The starting design was a nanobody (VHH) of 116 residues, modelled against an SCP2 domain-containing protein. It had no settled position on that target, so none of its contacts could be assigned with confidence.

Target sequence: MLTIEFPDDLISLSLYNVFNSRKDDKKFIKHAKDWNAKIVLHIEPFYPVTVIFEGSNIKFERKEYPEPDMKVKLHINTMLDIANERLNPFFAIEEGLMEIEGLGEDSGKIMRFYNIFVVSMQMIAQDPNVNYYEVNKDTR

Starting nanobody: QLQLVESGGGLVQAGGSMRLSCAASGTLFGMVMGWHRQAPGKQRELVAKILETRIDYDDSVKGRFTISRDNTKNTVYLQMNSLKVEDTAVYYCAARFLVAKDTIYWGQGTQVTVSS

Predicted starting complex, target first:
């Protein structure tokens, strides 16, 4: 069972709400469960946060861990363009609009990042009322 | 340890068509795939590359060659139409991770010979 700790900062709270809406989603669980990683997410112009995966537990901290397993940096406008499918996330990386450190030659990390972060943002942003209900109904 | 295996090369007359295939031993997710060629006495050159649906061609093959990919089969294709004698080369499949740009994985190559 996947547990997501409630955070106390606004950026982490937004991520919490996105992940919490998927906590019973089999695809989300597949990629988040049993992962042990510290992921720095910096959505400019806001402050960076760290998402901490500890097996079946996810928590958030308002800080930039000094040696994370992955660091992702992008402007809020780029994130919104990706979430609304106006911009392909791989094109954003290629164009330098989304900067990722720590992936190396690890397709497993990029697959997890895509399915945990990118898919979650797209489900909420495109039609929050419809996508939110459809995601939750898939777990009924 | 990604492995790439090309197939489909051979002899073809000028004006003819040929399809090359490149089977990958693993997922193409997050990878830039491409075809390069090396003619006798020349340096290896990029022919086409593909990242998801974004495609770039060398000017010498635009309109004649088409690159495509099938992610369910981890395979990349190069459809070559209106072939010319100057297209004669060894064609190599190449792959690199989008983020880790320093490592390029190469296939063994397949010979394409265009006769007049």

All structures and binding effects described here were predicted, and experiments might show otherwise. Residues are numbered sequentially along each chain, without an antibody numbering scheme, and every substitution was made in the binder.

The first candidate, L to K at position 51 in CDR2, was predicted to bind worse than the start. A hydrophobic side chain gave way to a long, positively charged one, but neither design could be placed reliably, so no contact explained the difference. The start remained the running best.

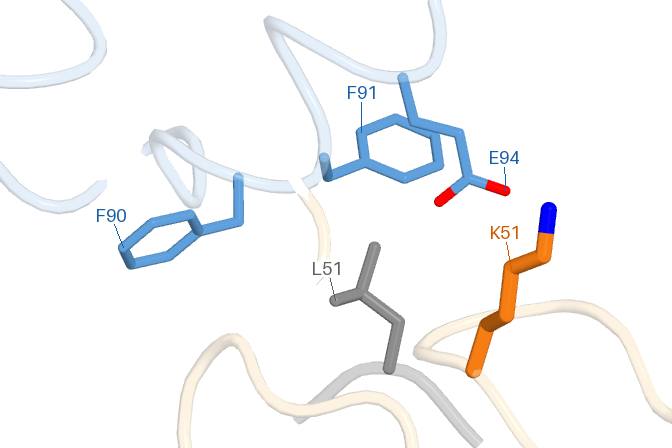
L to K at position 51 near target F90, F91 and E94, with the old side chain in gray, the new one in orange and target residues in blue. Here and below, any dashes link polar atoms that lie close in one sampled model; the discussion ignores those that don't recur across predictions.

Y to H at position 105, in CDR3, came out ahead in the prediction and became the running best. The binder now had a defined position, in which its H105 lay against the target's loop residue E105 and hydrogen-bonded to it. Tyrosine can also donate a hydrogen bond to a carboxylate, so the advantage probably came from geometry, since histidine holds its donor closer to the backbone.

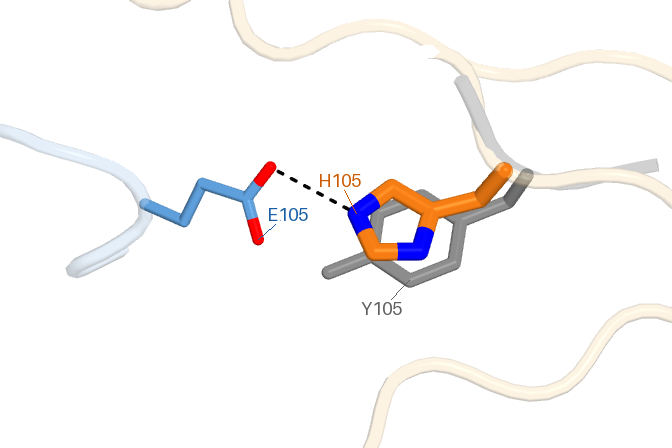
Y to H at binder position 105, beside target E105.

With H105 carried forward, F to P at position 29 in CDR1 was predicted to destabilize the complex severely. The phenylalanine had rested against target F90, I110, M111 and Y114, a hydrophobic patch formed by helical residues, and the proline variant could not be placed with confidence. Proline both removes the aromatic ring and restricts the backbone, and either effect could have contributed.

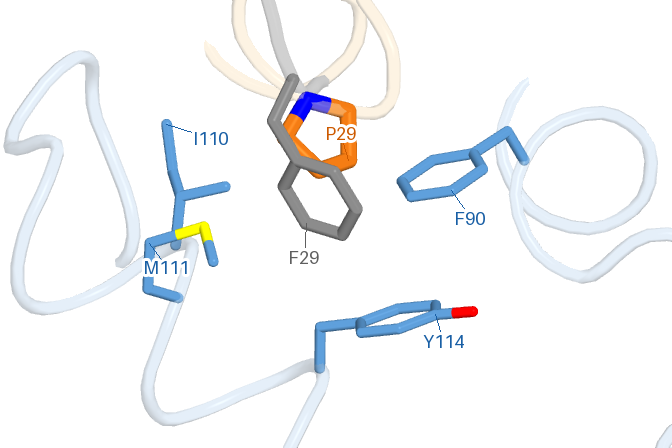
F to P at position 29, with target F90, I110, M111 and Y114.

Changing F to I at position 97 in CDR3 was computed to be highly unfavorable. Binder F97 had lain against target E105, and with isoleucine no reliable arrangement emerged. A flat ring may cover the methylene groups of a glutamate better than a shorter, branched chain does.

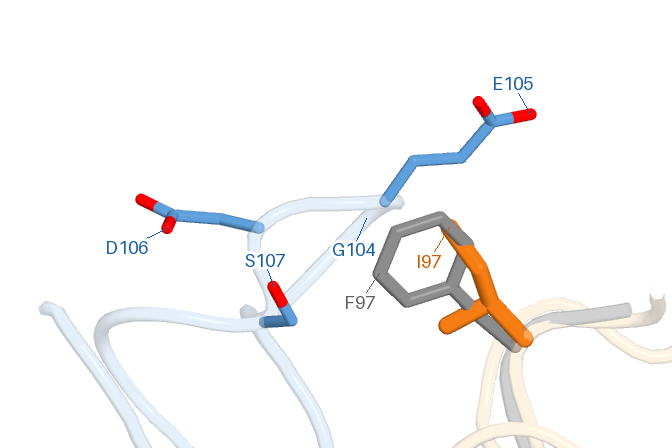
F to I at position 97, with target G104, E105, D106 and S107.

G to S at position 30 in CDR1 was predicted to stabilize the complex. Glycine had only grazed target F90 and I110, whereas serine packed against both. The small side chain plausibly filled a gap at the edge of the hydrophobic patch, and it may also have made the loop less flexible. S30 joined H105 in the running best.

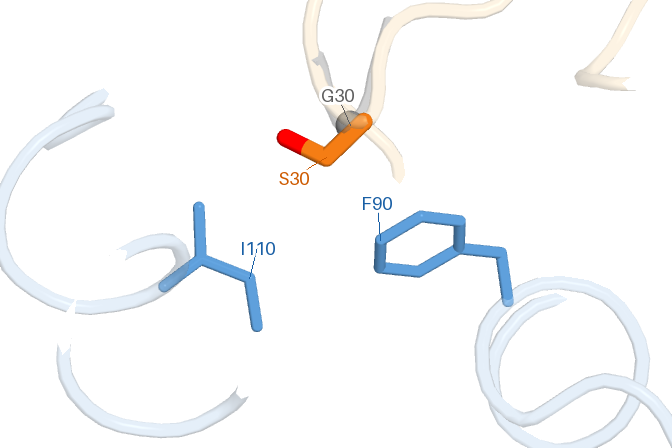
G to S at position 30, with target F90 and I110.

The next candidate, E to N at position 52 in CDR2, fell far behind in the prediction. Despite its charge, the glutamate had packed against the rings of target F90 and F91, while asparagine left the binder's position uncertain. Being neutral and one carbon shorter, it may have lacked the charge or the reach that suited this site.

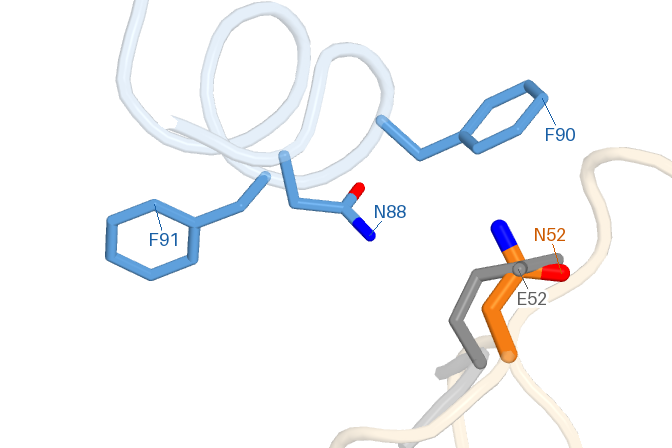
E to N at position 52, with target N88, F90 and F91.

A candidate carrying E to L at position 52 was predicted to bind much worse than the running best. Leucine might seem a natural partner for target F90 and F91, yet it gave no dependable model of the complex. The glutamate's contacts did not explain this, although its charge or its flexible chain may have mattered.

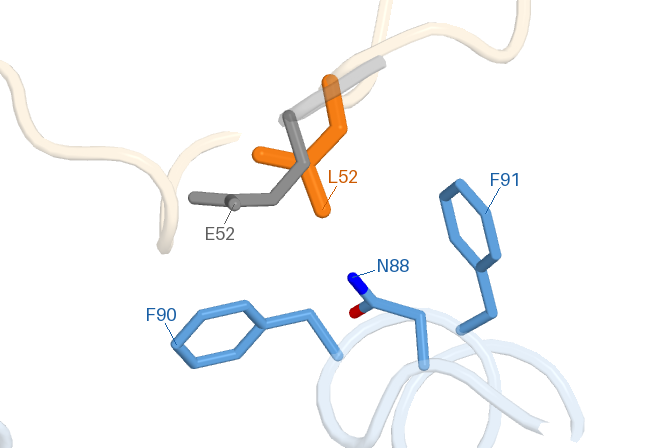
E to L at position 52, with target N88, F90 and F91.

Back in CDR1, F to H at position 29 was computed to be strongly unfavorable. Histidine kept the contact with target M111 but lost those with F90, I110 and Y114. An aromatic ring alone was apparently insufficient, and the smaller, more polar imidazole seemed a poor match for this nonpolar surface.

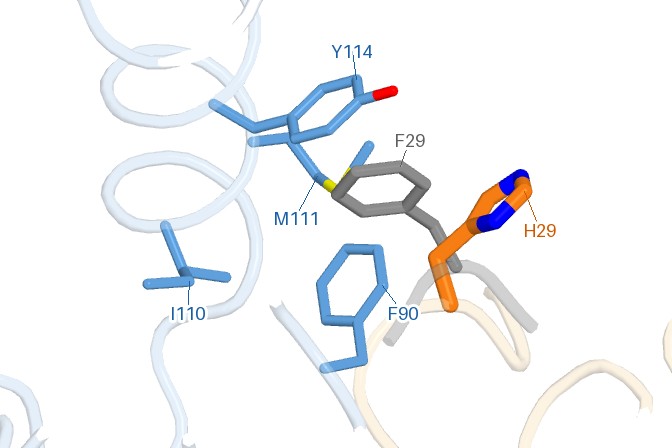
F to H at position 29, with target F90, I110, M111 and Y114.

E to L at position 52, combined with T to F at position 53, was predicted to destabilize the complex greatly. In the running best, binder E52 lay against target F90 and F91, and T53 just brushed F91. The double variant had no clear placement. Leucine alone had already fared badly, so the result showed only that the added phenylalanine did not rescue it.

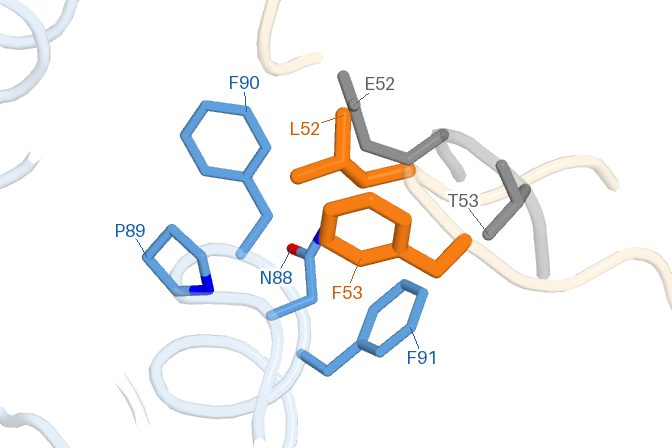
E to L at position 52 and T to F at position 53, laid onto the earlier design's pose beside target N88, P89, F90 and F91.

L to I at position 51 came out far behind in the prediction. Leucine had touched target F90, F91 and E94, and isoleucine no longer reached F91. Elsewhere, binder E52 also lost F91, R54 lost its salt bridge to target E95, and H105 lost its hydrogen bond to target E105. Moving the side chain's branch point toward the backbone seemed to shift the fit across much of the interface.

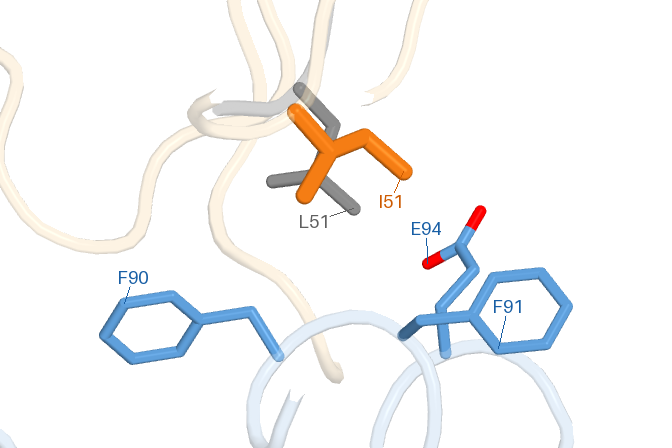
L to I at position 51, with target F90, F91 and E94.

With L to N at position 98 in CDR3, the nanobody was predicted to bind far worse. The leucine had nestled against target F90, I93 and E94, and the variant found no convincing position. Asparagine is of broadly similar size, which pointed to the cost of pressing a polar amide against a largely nonpolar surface.

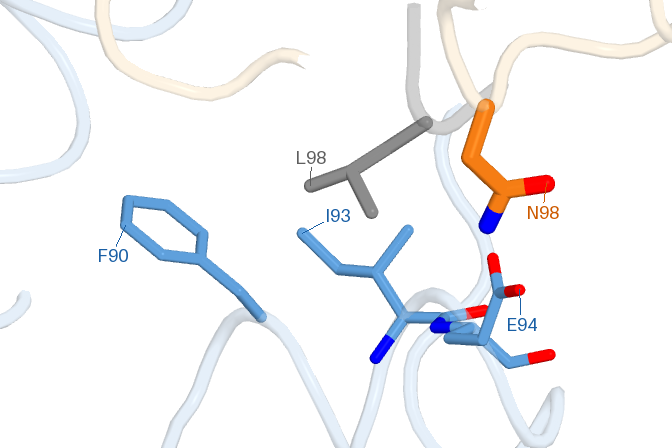
L to N at position 98, laid onto the earlier design's pose beside target F90, I93 and E94.

F to S at position 97 was computed to be very unfavorable. The ring that had covered target E105 was gone, and the binder's placement became unreliable. Since neither a small polar residue nor the hydrophobic isoleucine could stand in, the position appeared to need the size or flat shape of phenylalanine.

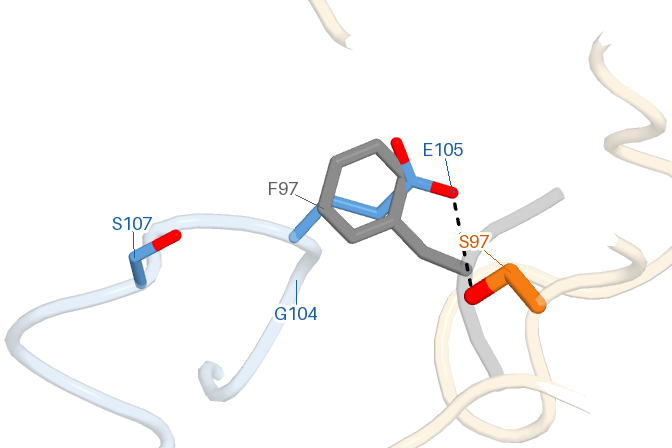
F to S at position 97, with target G104, E105 and S107.

H to Y at position 105, which restored the starting residue, was predicted to destabilize the complex sharply. Histidine's packing and hydrogen bond with target E105 gave way to an undefined arrangement. Binder S30 was still present, so it was evidently not enough to hold the modelled interface without the histidine.

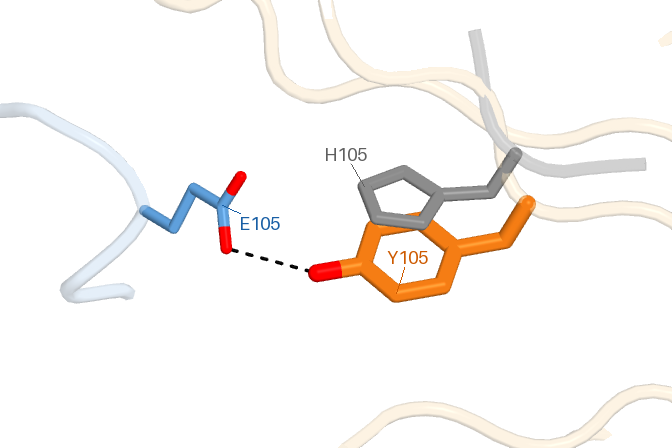
H to Y at binder position 105, beside target E105.

The substitution R to T at position 96 in CDR3 left its candidate far behind in the prediction. Arginine had formed a salt bridge with target E94, and with threonine the binder could not be located confidently. A short, neutral side chain cannot replace that charge pair, which was the likely source of the loss.

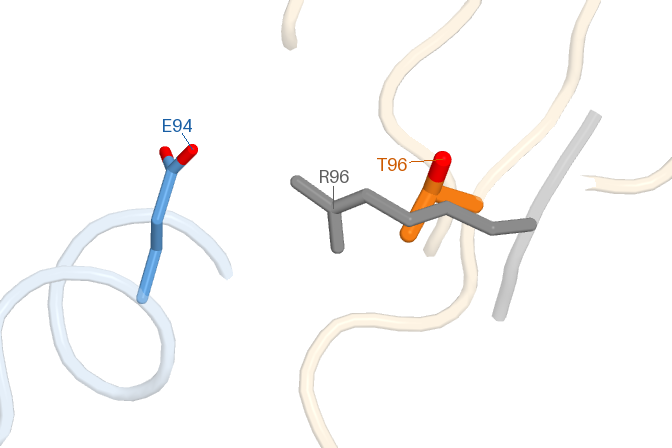
R to T at position 96, with target E94.

A candidate with F to I at position 29 was predicted to bind much worse. Isoleucine still met target F90, M111 and Y114, but both it and binder S30 lost touch with I110. New contacts from binder T27 to target M111 and from binder F97 to target I110 did not compensate. Taken with proline and histidine, this suggested that the patch needed a side chain both broad and nonpolar.

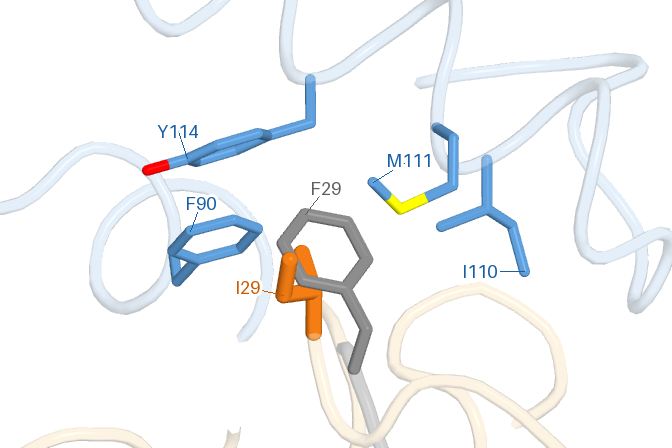
F to I at position 29, with target F90, I110, M111 and Y114.

L to V at position 98 together with V to T at position 99 was computed to be favorable, and both substitutions were kept. The smaller V98 retained target F90 and I93 while giving up E94. Binder T99 lay against target L103, as valine had, and added a hydrogen bond to the backbone of G104. Meanwhile, contact with target I110 passed from binder S30 to F97. Threonine offers a hydroxyl in nearly the shape of valine, which made the new bond a plausible contributor, but neither substitution was tried alone and the credit could not be divided.

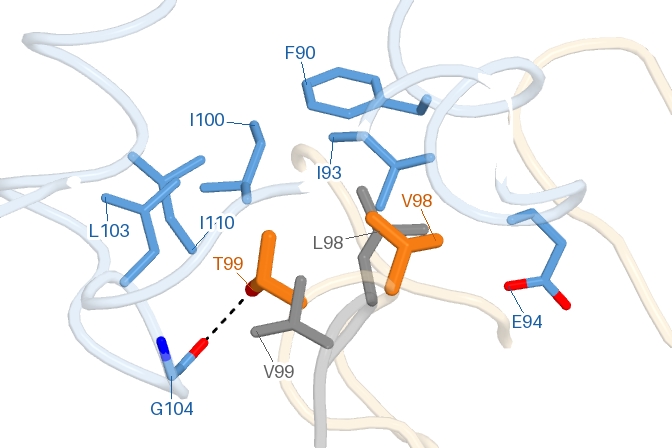
L to V at position 98 and V to T at position 99, with target F90, I93, E94, L103, G104 and I110.

That candidate was the best overall. It differed from the start by S30, V98, T99 and H105, had a confidently modelled interface, and was predicted to bind far better than the starting design.

Final nanobody: QLQLVESGGGLVQAGGSMRLSCAASGTLFSMVMGWHRQAPGKQRELVAKILETRIDYDDSVKGRFTISRDNTKNTVYLQMNSLKVEDTAVYYCAARFVTAKDTIHWGQGTQVTVSS

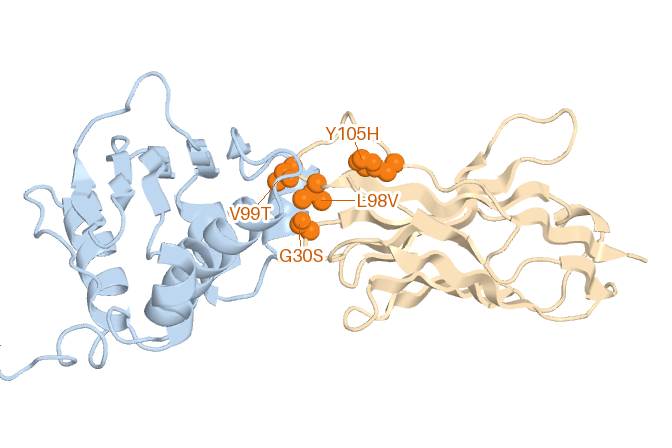
The whole final complex, with the target in pale blue, the binder in pale orange and the side chains that differ from the start as orange spheres.

The predictions favored a binder that covered the hydrophobic helical surface around target F90 with closely fitted side chains. In CDR1, that meant phenylalanine at position 29 and serine in preference to glycine at 30. In CDR2, it meant leucine at 51 and glutamate at 52, both against target F90 and F91. In CDR3, an aliphatic residue at 98 met target F90 and I93.

Around that center, the favored design answered the target's acidic residues and exposed backbone. Binder R96 paired with target E94, and R54 with E95, while binder K101 hydrogen-bonded to the backbone of target I93 and E94, although positions 54 and 101 were never varied. The target loop from L103 to E105 was best served by phenylalanine at binder position 97, histidine at 105 and, in company with V98, threonine at 99.

The predictions argued against smaller replacements for either phenylalanine, a polar amide at 98, tyrosine at 105, lysine at 51 and loss of the arginine at 96. Hydrophobicity alone was a poor guide, since isoleucine at 29, 51 or 97 and leucine at 52 were all computed to be strongly unfavorable. At these positions, the target appeared to select for side-chain shape as well as chemical class.